# Tuning a minibinder against methylmalonyl-CoA epimerase

The target is methylmalonyl-CoA epimerase: MTRLDHVGIACRDLDASVAFYRSTYGFEVEHEEVNEEQGVREAMLRVNGTDDGGATYLQLLEPTRADSPVAKFLERNGEGVHHVAFGTADVAATAAGVGGSGVRVLDAEPRRGTAGSRIVFLHPKDCGGVLTELVQSPDGAHGELDGAHGERDDDRPGISG

The starting minibinder is: DAARRRSLRDSIEQVDDYVKAGDMTDGDAFAYVQMLPLHALPEDVGFIYRVMNGTDFGKRNAR

Here is the predicted structure of the unmutated complex.
Amino acid sequence: MTRLDHVGIACRDLDASVAFYRSTYGFEVEHEEVNEEQGVREAMLRVNGTDDGGATYLQLLEPTRADSPVAKFLERNGEGVHHVAFGTADVAATAAGVGGSGVRVLDAEPRRGTAGSRIVFLHPKDCGGVLTELVQSPDGAHGELDGAHGERDDDRPGISG
Amino acid sequence: DAARRRSLRDSIEQVDDYVKAGDMTDGDAFAYVQMLPLHALPEDVGFIYRVMNGTDFGKRNAR
Repeated sequence: MTRLDHVGIACRDLDASVAFYRSTYGFEVEHEEVNEEQGVREAMLRVNGTDDGGATYLQLLEPTRADSPVAKFLERNGEGVHHVAFGTADVAATAAGVGGSGVRVLDAEPRRGTAGSRIVFLHPKDCGGVLTELVQSPDGAHGELDGAHGERDDDRPGISG
Repeated sequence: DAARRRSLRDSIEQVDDYVKAGDMTDGDAFAYVQMLPLHALPEDVGFIYRVMNGTDFGKRNAR
């Protein structure tokens, strides 16, 4: 089963963007992080969902250095949607399925994401023009009935794929 | 390790090939590469950027 995990949005001023989403739509920041090594500052804003791991987020991304890829994205495209991410119980199987339907998978094997997740990306031209991420939570095959996610690693939507 | 870095380089070079063929935009290529550092081990971030900056899309000057 696939769910909307998050929408990544590139922005030039993270604080202003956070203020906009909070004041306009009531979305609250659940997590903020500055990662100087990766050249990015991010905020995860909870849009909806439940405490049991079904939440959907906006992932706002601001570059901290001019050499970061998101800074280059902003130079080419301006502010806006950077990528979308769908959650899956089994990213390898989902990637194989969409690949069999003609969608090009950009990663030969799933990559490790934040909090132990596994991710792949899909070619934007095969996905309606949007760079698309598939992300699997560390619990593996459990999406909606996760009675067994005993590690807490993911409580966190820091998965940005 | 060397296998991990080869995988990262192969992915970035594949994206460069798509951009060269007119199949992917520069912006989408940068979006993809940005996500690699967010998942990478800290020691791989510099490597990712060096590979990106060696691609045709990474060499283009936006200024």

All structures and binding effects here are computational predictions, not laboratory measurements.

Candidate 1. Y18L replaces a tyrosine in the binder's first helix that rests against the target's R104, L106 and H123. Predicted binding is far weaker, and the starting design remains the current lead. No reliable binding pose emerges. Leucine may lack the reach and flat face needed to cover this patch.

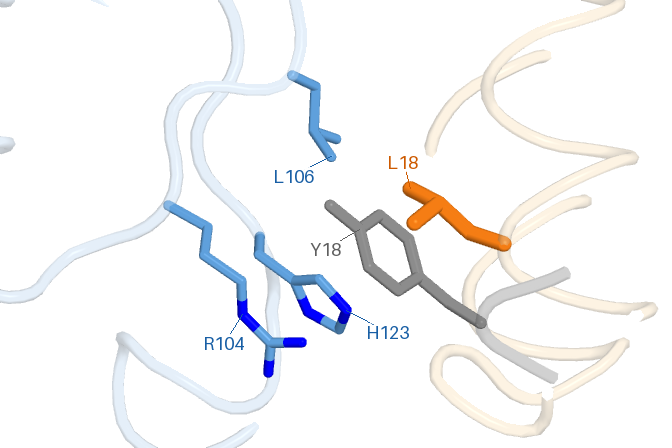
Y18L beside the target's R104, L106 and H123, with the old side chain gray, the new one orange and target residues blue. Here and below, any dashes link polar atoms that lie close in one sampled model; the text follows the consensus of the predictions, so the two can differ.

Candidate 2. Y18W/A31E/M35A changes that tyrosine and two second-helix residues: A31, against the target's F73 and H82, and M35, against its H82, H83, F121 and G161. The trio ranks far worse, again without a dependable pose. A larger ring, a charge in tight quarters or the loss of methionine's packing could each be responsible.

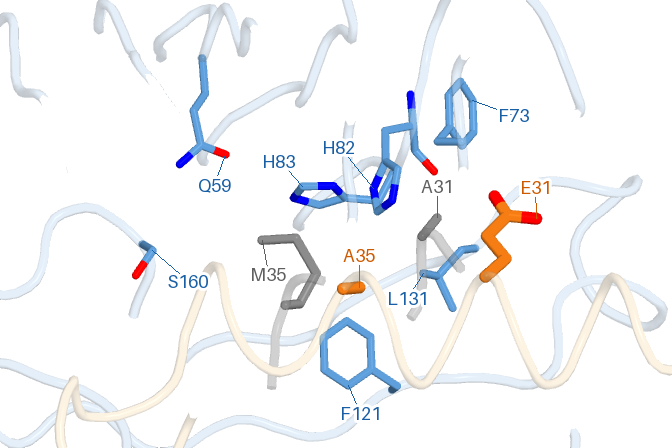
M35A and A31E near the target's F73, H82, H83 and F121.

Candidate 3. P37A removes a second-helix proline that lies against the target's Q38 and hydrogen-bonds to it through the backbone. The mutation is predicted to boost binding and enters the current lead. Alanine only grazes Q38, while the binder's L38 shifts to the target's N35 and its N61 gains a backbone hydrogen bond to the target's K72. Alanine suits helices better than proline, so the benefit may lie in backbone shape.

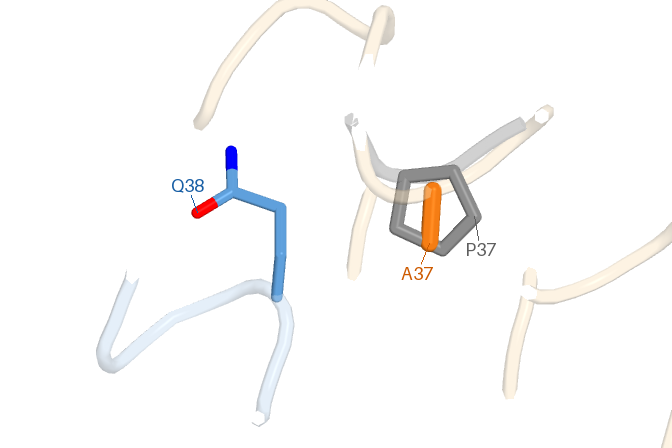
P37A beside the target's Q38.

Candidate 4. M24S/V33Y/N61E alters a loop methionine touching the target's L106, H123 and P124, a second-helix valine on its P69, and a fourth-helix asparagine hydrogen-bonded to its K72 and R76. Predicted binding hardly moves, so the current lead stays. The serine hydrogen-bonds to H123, the tyrosine still meets P69, and the glutamate finds no lasting partner. Gains and losses may cancel.

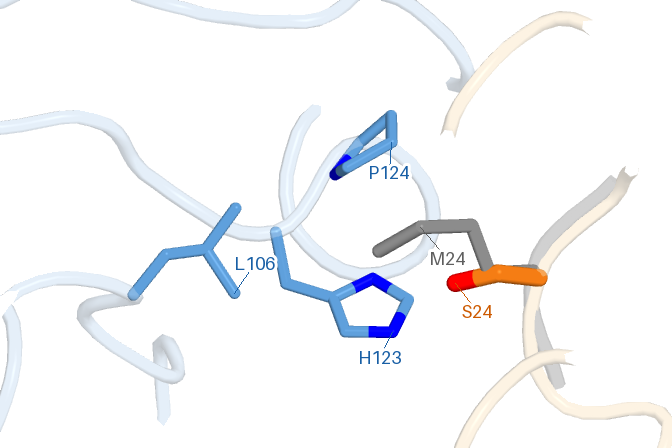
M24S with the target's L106, H123 and P124.

Candidate 5. S7V/Y18R/M24I changes a first-helix serine hydrogen-bonded to the target's R111, along with the binder's Y18 and M24, which share the target's L106 and H123. This is expected to be a much weaker binder. Valine gives up the hydrogen bonds, isoleucine misses L106, and the new arginine sits close to the target's R104. Repulsion between those positive charges is plausible, though all three mutations may contribute.

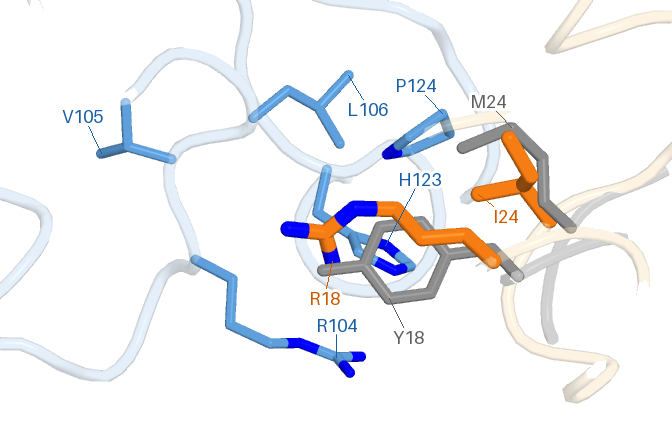
Y18R and M24I near the target's R104, L106, H123 and P124.

Candidate 6. D23Y replaces a loop aspartate that forms a salt bridge with the target's R104. The result is a predicted loss. Tyrosine makes a backbone hydrogen bond to the target's H123, but the salt bridge is gone. This positively charged spot seems to prefer an acidic partner.

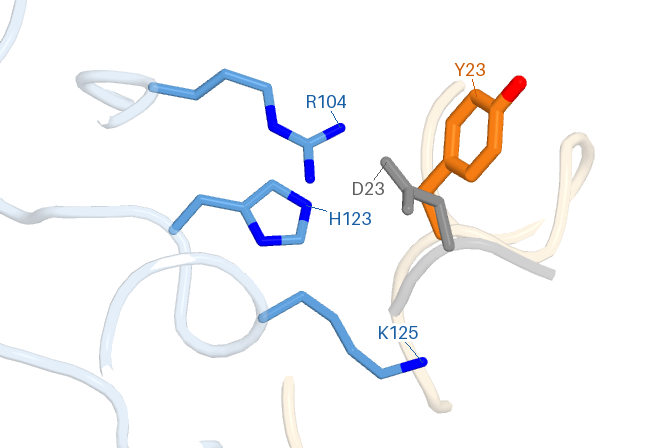
D23Y among the target's R104, H123 and K125.

Candidate 7. A31L enlarges the binder's alanine facing the target's F73 and H82. It is predicted to diminish binding sharply. Leucine reaches the target's L131 as well, but the binder's F30, Y32 and M35 lose contact with the target's F73, L131 and H82, respectively. The extra bulk probably keeps these neighbors from seating properly.

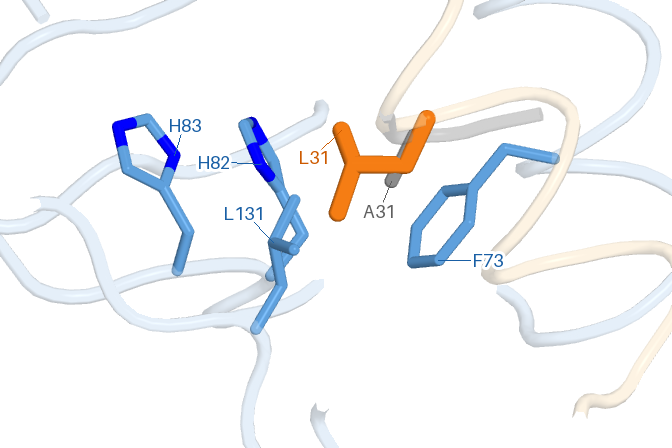
A31L against the target's F73, H82, H83 and L131.

Candidate 8. Y32R swaps a second-helix tyrosine that nestles against the target's L106, D107, F121 and L131 and hydrogen-bonds to D107. The candidate ranks far worse and has no convincing pose. Arginine could in principle pair with D107, but the rest of the pocket is hydrophobic and likely suits a ring better than a charge.

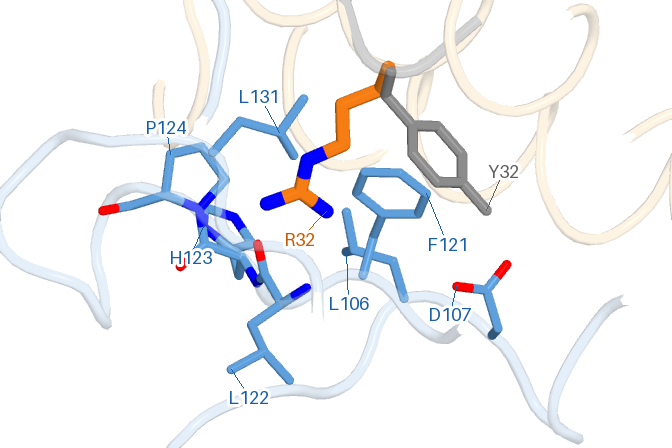
Y32R laid onto the earlier design's pose, near the target's L106, D107, F121 and L131.

Candidate 9. V45Q changes a third-helix valine that touches the target's Q38. Predicted binding is stronger, and this becomes the current lead. Glutamine meets both E37 and Q38 on the target, and the binder's Y49 settles against the target's R65, D67 and S68, although the binder's N61 loses its backbone hydrogen bond. A longer polar side chain may fit well beside these polar residues.

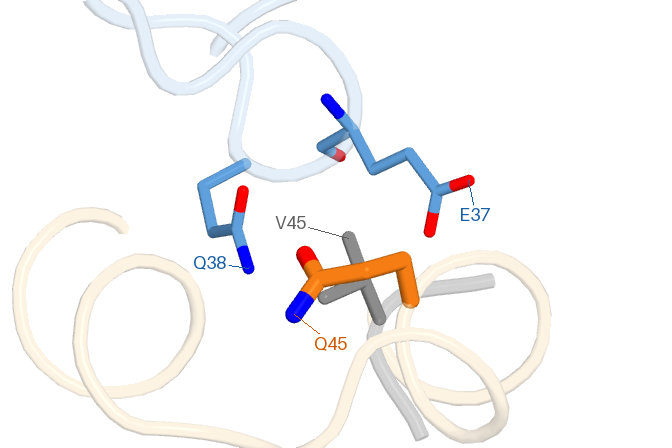
V45Q beside the target's E37 and Q38.

Candidate 10. A62R replaces an alanine in the binder's tail that touches the target's E75. Predicted binding is essentially unchanged, and the mutation is not kept. Arginine forms no salt bridge with E75 and merely brushes the target's R76, suggesting that this position contributes little.

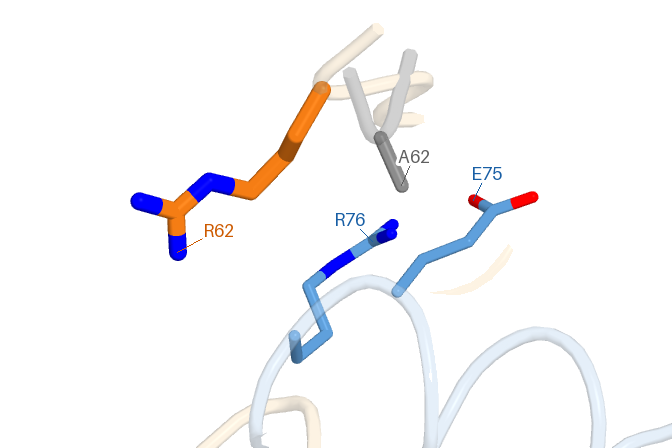
A62R near the target's E75 and R76.

Candidate 11. D23A/L38P/P42D begins with the binder's D23, which in the current lead pairs with the target's R104 and K125 and hydrogen-bonds to its H123 through the backbone. The binder's L38 rests on the target's N35, and its P42 skims the target's E37. The predicted loss is large, with no trustworthy pose. Lost salt bridges, a proline within the second helix and an acid near E37 are all possible causes.

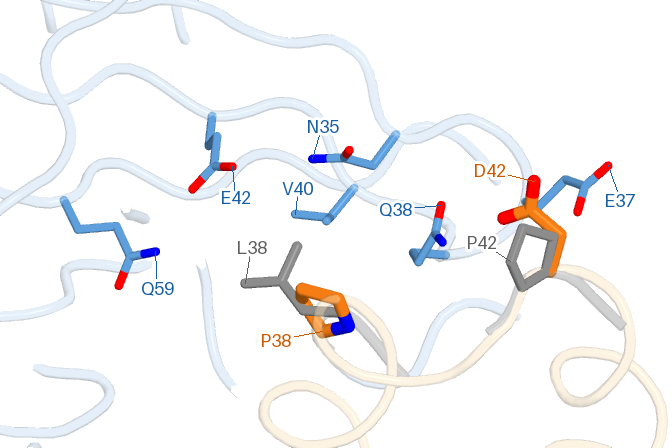
L38P and P42D laid onto the earlier design's pose, near the target's N35, E37 and Q38.

Candidate 12. L8A/V15R/A62P changes two first-helix residues, L8 just reaching the target's R111 and V15 touching its L106, plus the tail alanine by its E75. Predicted binding is much weaker, and no pose is well supported. Arginine may be unwelcome beside the hydrophobic L106, or trimming the leucine may loosen the binder's fold.

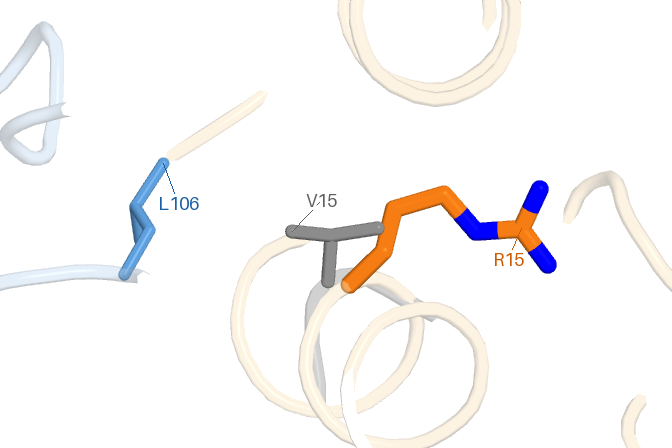
V15R laid onto the earlier design's pose, beside the target's L106.

Candidate 13. Q14R/L41P/Q45V replaces a first-helix glutamine hydrogen-bonded to the backbone of the target's L106 and a loop leucine with no regular target contact. It also returns the glutamine beside the target's E37 and Q38 to valine. The combination ranks better and takes over as the current lead. Arginine keeps the hydrogen bond, proline stays off the target, valine touches only Q38, and the binder's N61 regains its bond to the target's K72. These contacts do not explain the gain, though proline might steady the loop.

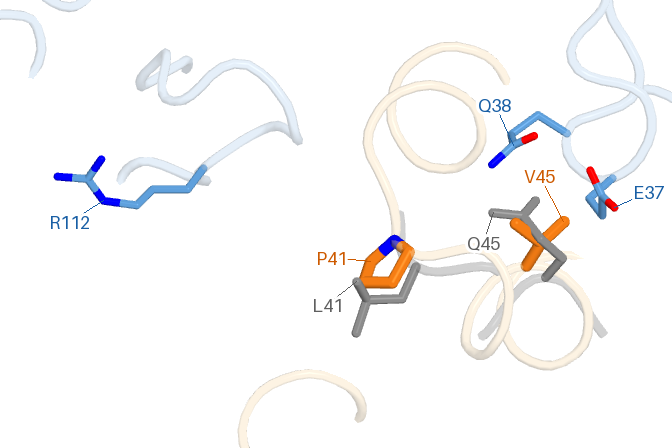
Q45V and L41P with the target's E37, Q38 and R112.

Candidate 14. F30V shrinks a second-helix phenylalanine lying across the target's P69, K72 and F73. It is predicted to diminish binding greatly. Valine no longer reaches P69, the binder's V33 also leaves it, and the binder's Q34 and Y49 each lose a hydrogen bond. The broad ring probably anchors the binder against this target helix.

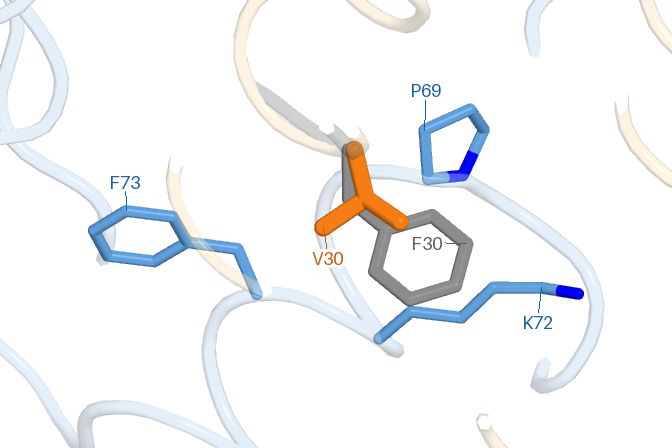
F30V against the target's P69, K72 and F73.

Candidate 15. Y18L/Q34H/Y49W revisits the binder's Y18, on the target's R104, L106 and H123, and changes two hydrogen-bonding residues. The binder's Q34 bonds to the target's backbone at Q38 and V70, while its Y49 bonds to that Q38 backbone and to R65, lying along the target's R65–P69 stretch. The candidate is expected to be a weaker binder. Histidine and tryptophan still pack but make none of those bonds, and leucine scarcely reaches its patch. Since Y18L was unfavorable alone, the cost of the other two is unclear.

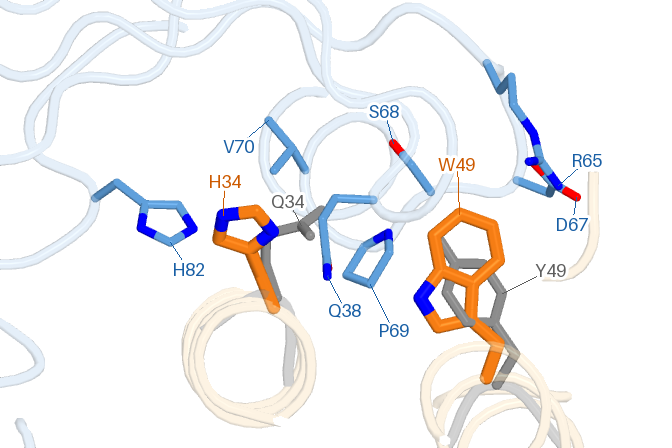
Y49W and Q34H near the target's Q38, R65, P69, V70 and H82.

Candidate 16. S7T/Y32H/A37L alters the serine bonded to the target's R111, the tyrosine in its L106/D107/F121/L131 pocket, and the alanine grazing its Q38. This set ranks worse. Threonine keeps only the backbone bond to R111, and histidine loses D107 and L131, while leucine gains a backbone bond to Q38 and touches the target's P69. An underfilled pocket may be part of the cost.

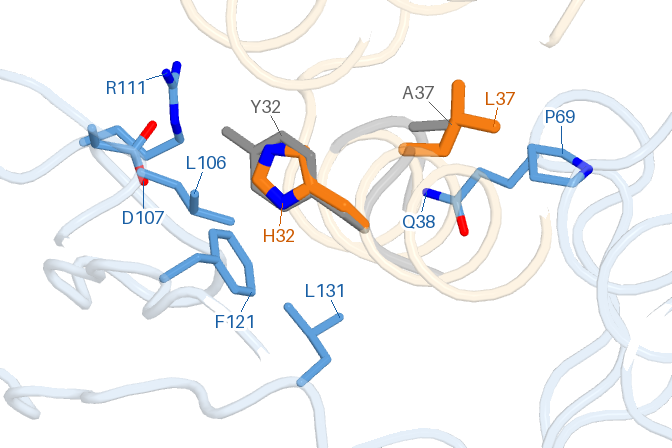
Y32H and A37L with the target's Q38, P69, L106, D107, F121 and L131.

Candidate 17. Y18F removes the hydroxyl from the binder's ring on the target's R104, L106 and H123. Predicted binding holds level, and the current lead is retained. Phenylalanine touches the same residues. Set beside Y18L, this suggests that the ring matters and the hydroxyl is dispensable.

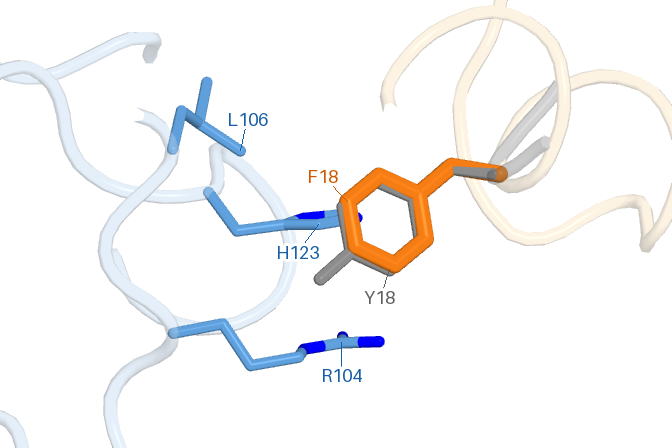
Y18F against the target's R104, L106 and H123.

Candidate 18. A31I/A40G/Y49V changes the alanine facing the target's F73 and H82, a loop alanine just touching its Q38, and the tyrosine bonded to its Q38 and R65. A large predicted loss follows. Isoleucine extends to the target's L131, glycine makes a backbone bond to Q38, and valine has no persistent target contact. Crowding like that inferred for A31L and the loss of the tyrosine's contacts could both contribute.

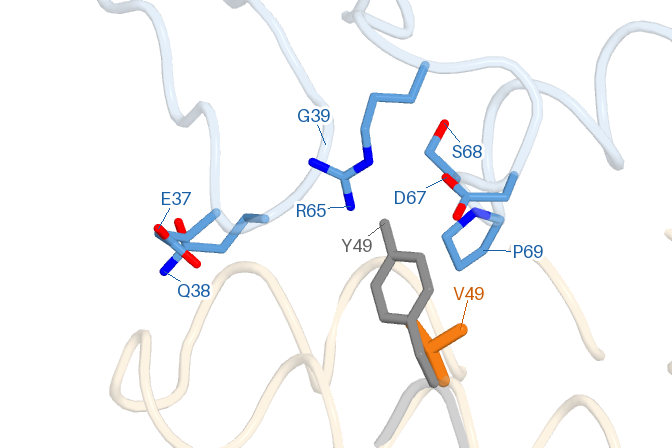
Y49V near the target's Q38, R65, D67, S68 and P69.

The best design is candidate 13, which carries Q14R/P37A/L41P relative to the start. Its predicted binding is far stronger than the starting design's, and its interface is modelled with confidence. Its sequence is: DAARRRSLRDSIERVDDYVKAGDMTDGDAFAYVQMLALHAPPEDVGFIYRVMNGTDFGKRNAR

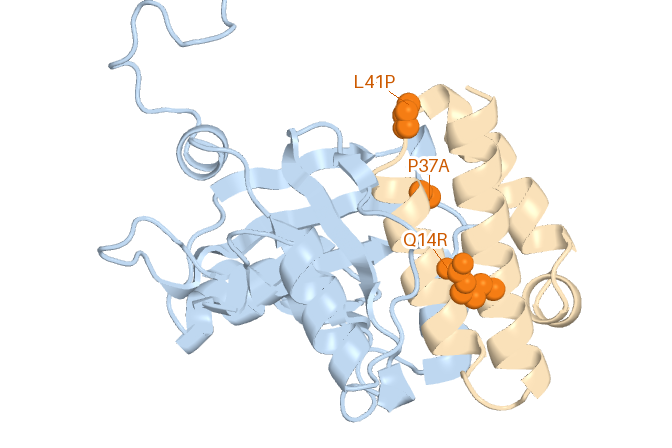
The final complex, with the target pale blue, the binder pale orange and side chains that differ from the start as orange spheres.

The predictions favor a binder whose second helix presents two aromatic rings with a small residue between them: F30 on the target's P69, K72 and F73, A31 close against its F73 and H82, and Y32 in its L106/D107/F121/L131 pocket. Binder position 18 needs another ring, tyrosine or phenylalanine, and position 23 prefers an acid facing the target's R104. Alanine is favored over proline at binder position 37.

With less certainty, because they changed only in combinations, the predictions support keeping the binder's M35 against the target's H82, H83 and F121, and its hydrogen-bonding S7, Q34 and Y49. Valine and glutamine both appear in improved designs at binder position 45. The changes they disfavor are shrinking the aromatic anchors, adding bulk at 31, putting arginine at 32, and removing negative charge, or probably adding positive charge, near the target's R104.